Q: The target is a bacterial isochorismatase hydrolase: MVIDMQNDYLWEKRKSKFAYDTEQLVASVNRLIHEYSDSGNDVIYIRHIIQDLPTNRLLFGFSIAGTEGAELYSGVDIVSELCFDKLFGDAFTNKQLLALFRKNSYDELHICGIDEYGCVTSTACGAVKRHIPVRIIRSGTATVFTEKKAAKYRKKLETAGVEYI

The starting design is a 64-residue minibinder: GKEELIVFHFPAEDSPDTVDDFADFVRDNADDFVRENPNATAEVTVYRDPDTGEAYIFFRLSFQ

Structure prediction before any mutation:
């Protein structure tokens, strides 16, 4: 599962608060995409999508539905048509995604993408609550959060028993 | 002053952690907005209805 690898977080004109190392992160994620796809696994893409409302444009100004900024970053390799949109941090709040997991009986969920202490953590913990075996791929995630927020979300991962690989 | 209100609704089946995580996200963005707009104030409130289990996040933005 490739979380929130979108233009507004990764391209050159992104807001300064999204201080990811785009080149390094995308290279790592693309390597993982091909490794997993070549091994016969499904690769699933997740987009953070915020409804196009004047108030949401004012408050957020990123990942707005229908904008180029909300599209997957052009440097990310696309190997499948499996793409699901979410507003909330836990991707399994998308009911079509959850239905896919119930239908296909995947053995394990491996997560990469951004932010490590945002949507990645929320989705991993959400998977645990739904009894979906899950691990986070350390080389395929990154964070721009403060140590205070990172420590809080790291504790959530520990309490849920989420392992890295 | 001018006020704007944004409401995010969560059905009863959504976990308390999902609500709290999104409230953190809204608060972080509200803090960024106030930093960039010093004439504005922001208030984020989480309400959980004990009878239905539904939750709401209210974001109030006020300009002087």
């Amino acid at each position: 599962m490739v979380i929130d690898m979108q233009n507004d977080y990764l391209w050159e004109k992104r807001k300064s608060k999204f201080a990811y190392d785009t080149e390094q992160l995308v290279a790592s994620v693309n390597r993982l995409i091909h490794e997993y796809s070549d091994s016969g696994n499904d690769v699933i893409y997740i987009r953070h999508i915020i409804q196009d409302l004047p108030t949401n444009r004012l408050l957020f100004g990123f990942s707005i539905a229908g904008t180029e900024g909300a599209e997957l970053y052009s440097g990310v390799d696309i190997v499948s048509e499996l793409c699901f949109d979410k507003l909330f941090g836990d991707a399994f709040t998308n009911k079509q995604l959850l239905a896919l997991f119930r239908k296909n009986s995947y053995d394990e969920l491996h997560i990469c993408g951004i932010d490590e202490y945002g949507c990645v953590t929320s989705t991993a913990c959400g998977a645990v609550k739904r009894h979906i075996p899950v691990r986070i791929i350390r080389s395929g995630t990154a964070t721009v959060f403060t140590e205070k927020k990172a420590a809080k979300y790291r504790k959530k991962l520990e309490t849920a028993g989420v392992e890295y690989i | 002053g001018k006020e704007e209100l944004i409401v995010f609704h969560f059905p009863a089946e959504d976990s308390p952690d999902t609500v709290d995580d999104f409230a953190d996200f809204v608060r972080d963005n509200a803090d960024d907005f106030v930093r960039e707009n010093p004439n504005a104030t922001a208030e984020v409130t989480v309400y959980r209805d004990p009878d239905t289990g539904e939750a709401y996040i209210f974001f109030r933005l006020s300009f002087q």

Where do they meet?

A: Every structure and binding outcome here is computed, not measured. The binder's helix and strands cover a hydrophobic target surface that includes L58, L59, F60, F62, L87 and F88. Aspartates on that helix pair with the target's K17, K129, K149, K152 and K156.

Q: Would you expect the binder substitutions F22Y and F33A to help it engage the target?

A: No, they should hinder engagement. F22 rests against the target's L87 and F88, and F33 against its L58. The variant cannot be placed reliably. Alanine may leave L58 uncovered, but this trial does not separate the substitutions.

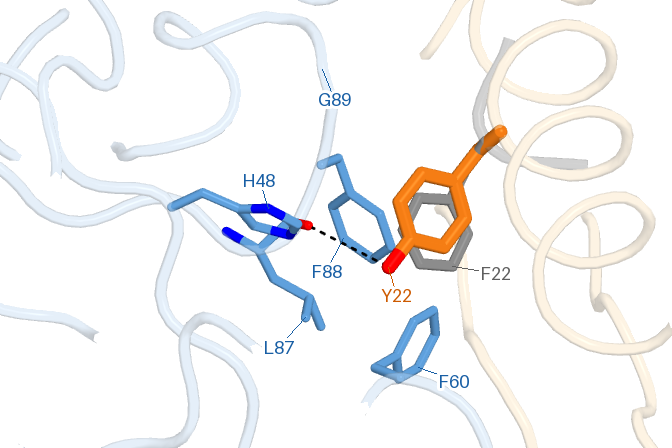
F22Y, with the old side chain gray, the new one orange, and target residues including L87 and F88 blue. Dashes in these pictures mark polar contacts in a single prediction; only those that persist from model to model count as bonds in the text.

Q: Tell me plainly whether D14T with L61R helps or harms binding.

A: It is predicted to harm it. The binder's D14 only grazes target F88, while its L61 lies against target L58. The new pose is uncertain, though arginine plausibly suits that nonpolar contact poorly.

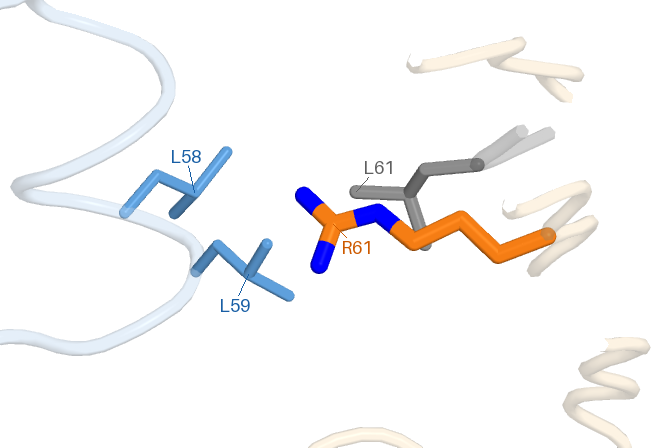
L61R beside target L58 and L59.

Q: Is the variant with F25A, D28P and F33W worse at binding than the best design so far?

A: Yes, it is predicted to be far worse, with no dependable pose. F25 normally nestles against target H48, F60 and F62, D28 pairs with K149, and F33 covers L58. Losing a ring, putting proline in the helix and adding bulk could each contribute.

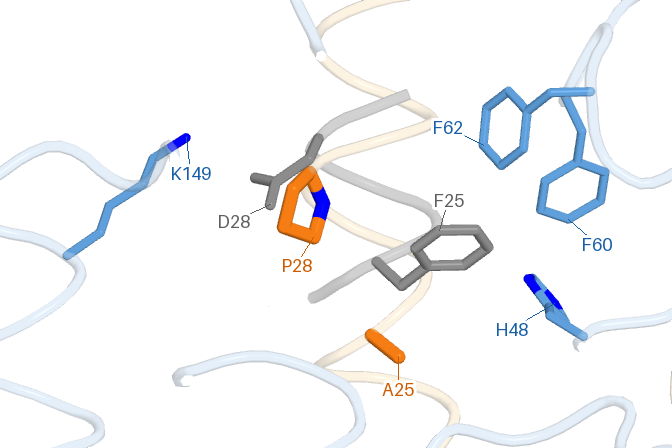
F25A and D28P with target H48, F60, F62 and K149.

Q: Claim: the F10L variant and the best design so far bind about equally. True or false?

A: True, as modelled. Leucine on the first strand meets target F88 as phenylalanine does, so the ring seems dispensable. The substitution is not kept.

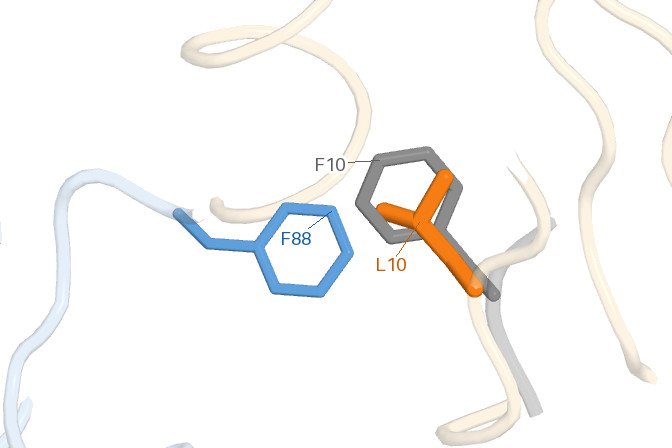
F10L beside target F88.

Q: Should H9M with F10M help engagement?

A: No, predicted engagement seems unaffected. Position 9 still skims target F88, and M10 maintains the packing there. Binder E13 gains a salt bridge to target K95, while D21 stops packing against target Y153.

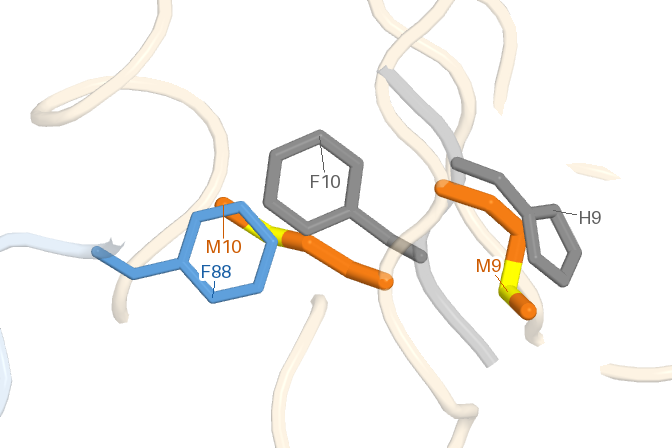
H9M and F10M near target F88.

Q: Does D21A with N29G help or harm?

A: It harms predicted binding. D21 hydrogen-bonds to target S122 and Y153 and pairs with K156, while N29 hydrogen-bonds to target K17 and touches F60 and F62. The variant's placement is unclear, but neither replacement offers those polar groups.

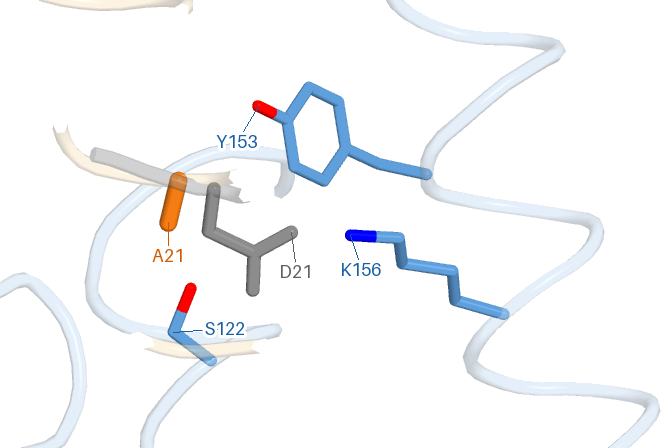
D21A with target S122, Y153 and K156.

Q: Is the F22I variant a worse binder than the best design so far?

A: Yes, it is computed to be worse. No trustworthy pose emerges, but branched isoleucine may fail to reproduce the ring's fit against target L87 and F88.

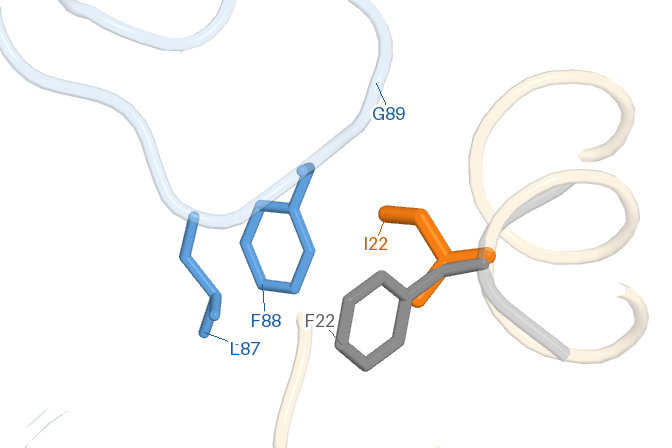
F22I laid onto the earlier design's pose, beside target L87, F88 and G89.

Q: True or false: D14F with L61R leaves binding about the same.

A: False; it is predicted to bind worse, and its contacts are unresolved. Both trials that replace the leucine touching target L58 with arginine lose ground, which casts suspicion on L61R without isolating it.

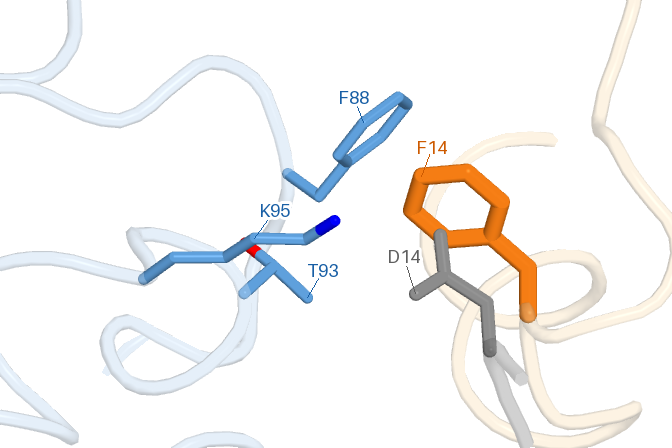
D14F near target F88, T93 and K95.

Q: Would you expect F10I, T18A and R48H together to help?

A: No, modelled engagement is about the same. I10 stays against target F88, the smaller A18 keeps only a faint touch there, and binder position 48 has no steady partner either way. Binder E13 again pairs with target K95.

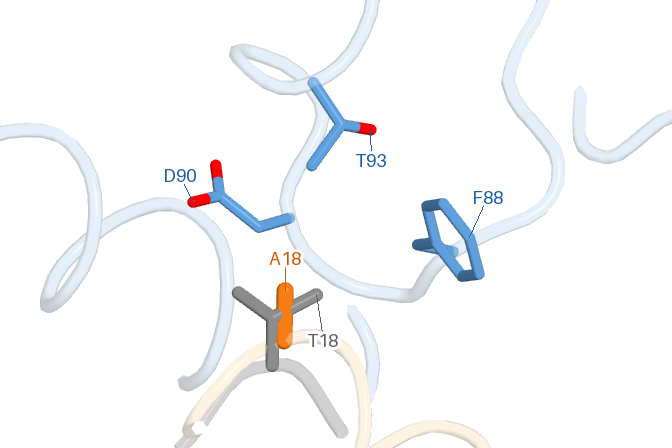
T18A with target F88, D90 and T93.

Q: Plainly, does I6M help or harm?

A: Neither, really, in the prediction. Methionine keeps target T55 and L59 and also reaches N56. Binder N29 picks up target L59, but D28 loses its bridge to K149. The starting design remains the best design so far.

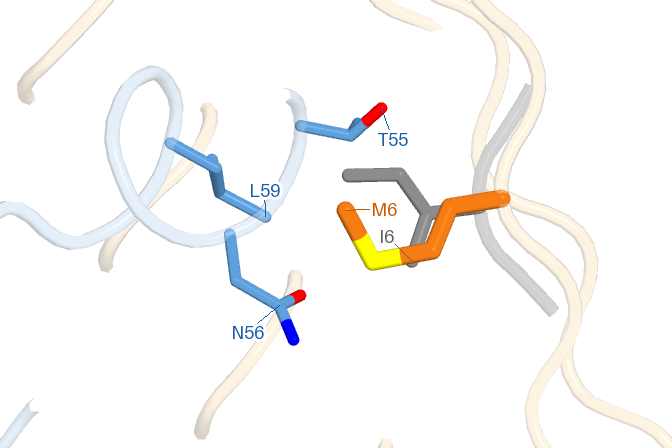
I6M beside target T55, N56 and L59.

Q: Is the variant with E4I and D14L worse than that design?

A: No, it is predicted to be far better, and both substitutions carry forward. In the loop, L14 settles against target F88, which aspartate hardly reaches, while position 4 trades a glancing contact with target T55 for one with L58. Binder F8 and N29 gain target L59 as I6 loses it, and F25 gains target I50. Replacing a charge beside F88 with a nonpolar group is a plausible explanation, though E4I may contribute too.

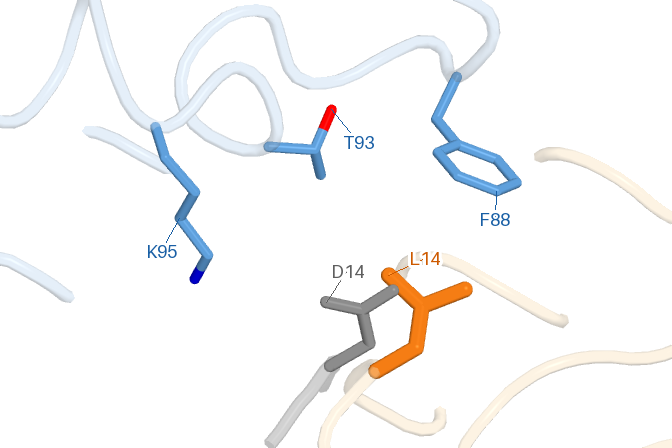
D14L near target F88, T93 and K95.

Q: Claim: adding F10W and D21L leaves binding about equal. True or false?

A: False; predicted binding is worse. W10 still meets target F88. L21 lies against target S122, Y153 and K156, but gives up the hydrogen bond to S122 and the salt bridge to K156. That polar loss may matter, as may tryptophan's bulk.

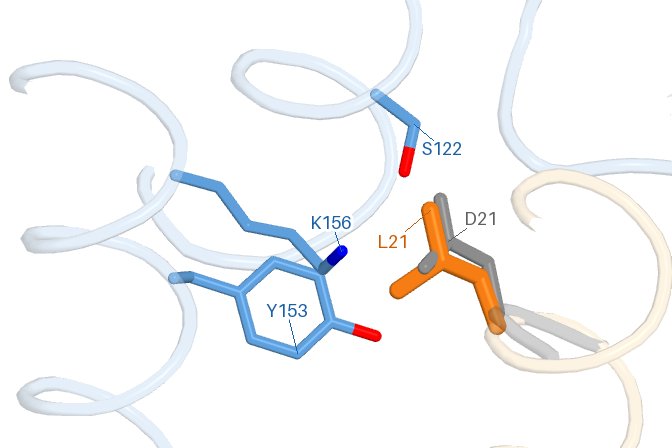
D21L with target S122, Y153 and K156.

Q: Would D21E with F22M help the binder engage?

A: No, it is expected to hinder engagement. E21 preserves the links to target S122 and K156, but M22 holds only F88 and loses L87. Binder D24 also loses its hydrogen bond to target Y153. Side-chain shape may matter at either position.

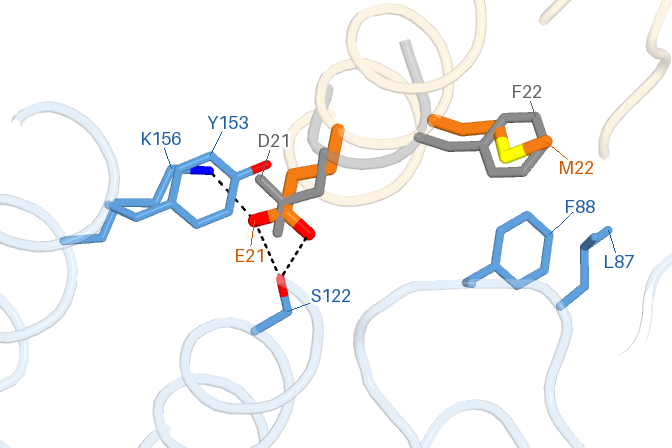
D21E and F22M with target L87, F88, S122, Y153 and K156.

Q: Tell me whether F10L helps or harms the best design so far, now that it carries I4 and L14.

A: It helps predicted binding and is kept. L10 retains target F88, while binder L14 gains target T93 and E13 pairs with K95. The smaller residue perhaps lets the altered loop settle. This substitution is neutral in the starting design, so its value depends on context.

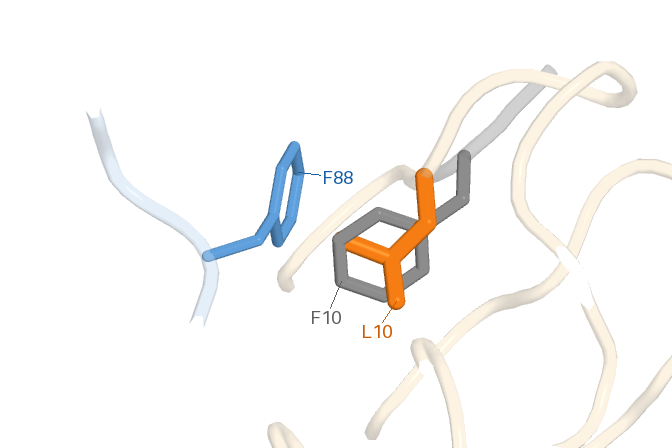
F10L beside target F88.

Q: Does combining L10V, F22Y and F59V make binding worse?

A: No, it is modelled as better, and all three carry forward. V10 keeps target F88, Y22 keeps L87 and F88, and binder V59 largely withdraws from target L59. Binder I6, P11 and D24 gain packing against target L59, F88 and Y153 respectively, while E13 loses its salt bridge. No single substitution earns the credit, but tyrosine evidently fits here.

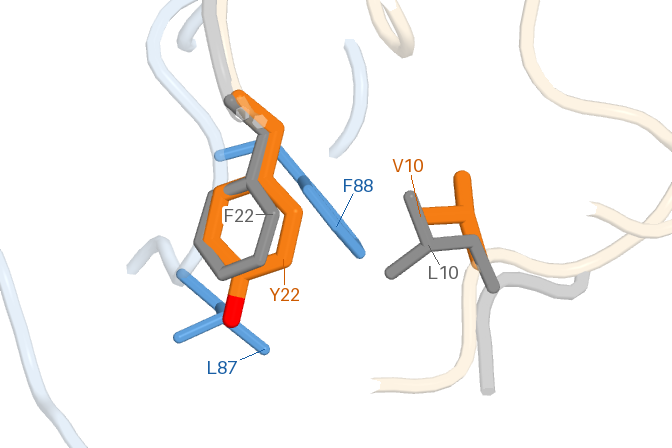
F22Y and L10V beside target L87 and F88.

Q: True or false: the variant with V10G, D24L and D28E binds about as well as the best design so far.

A: False; it is computed to bind worse. G10 scarcely reaches target F88, and neighbouring P11 loses its hold there. L24 touches target K149 and Y153 but forfeits salt bridges to K152 and K156 and a hydrogen bond to Y153. E28 still pairs with K149, so the other two look likelier causes.

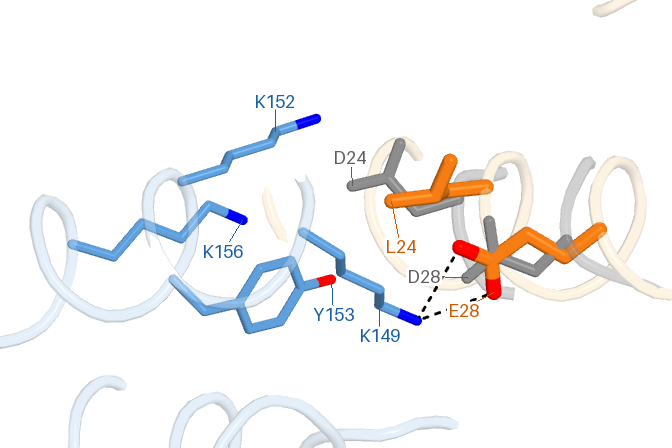
D24L and D28E with target K149, K152, Y153 and K156.

Q: Would you expect I6W, D28E and F33W to help?

A: No, they are predicted to hinder engagement severely. W6 adds target L58 to its contacts, E28 keeps K149, and W33 keeps L58 but loses L59. Binder F25 gains target I50, while D24 stops packing against Y153. Two tryptophans might crowd one patch, but these modest contact changes do not explain so large a drop.

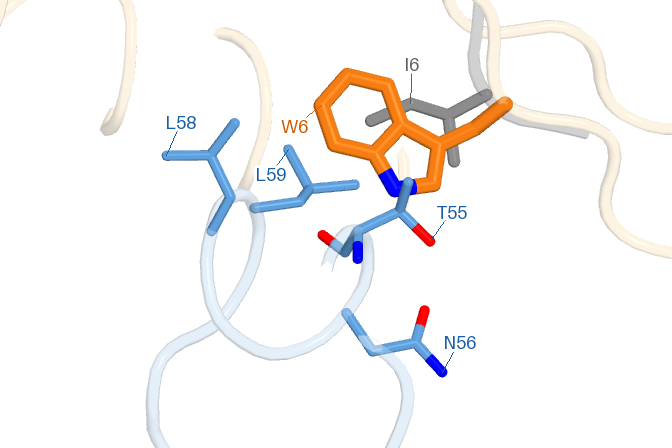
I6W beside target T55, N56, L58 and L59.

Q: Which design comes out best overall?

A: The one carrying E4I, F10V, D14L, F22Y and F59V relative to the start. It is predicted to bind far better, with a confidently modelled interface: GKEILIVFHVPAELSPDTVDDYADFVRDNADDFVRENPNATAEVTVYRDPDTGEAYIFVRLSFQ

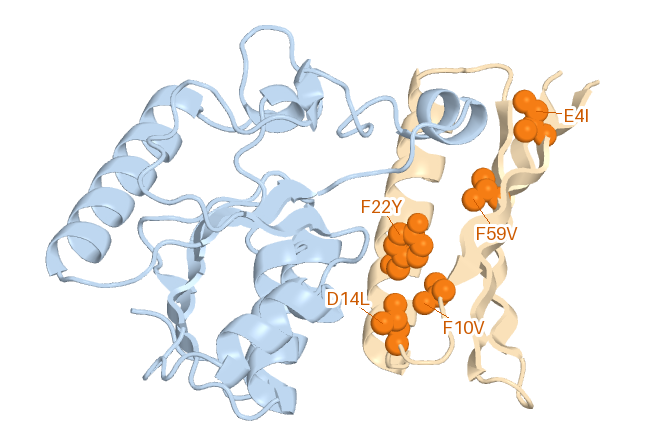
The final complex, with the target pale blue, the binder pale orange and side chains that differ from the start as orange spheres.

Q: What does this target want from a binder?

A: The predictions favor nonpolar cover around target F88: leucine at binder position 14, compact leucine or valine at 10, and phenylalanine or tyrosine at 22. They also favor keeping binder I6, F8, F25 and F33 over the target patch from T55 to F62.

Along the helix, the favored design offers D17, D20, D21, D24, D28 and D32 to the target's lysines, with D21, D24 and N29 supplying hydrogen bonds.

The predictions disfavor isoleucine at 22. Less certainly, because these come in combinations, they argue against nonpolar residues at 21 or 24, glycine at 10 or 29, alanine at 25 or 33, proline in the helix, arginine at 61, and tryptophan at 6, 10 or 33.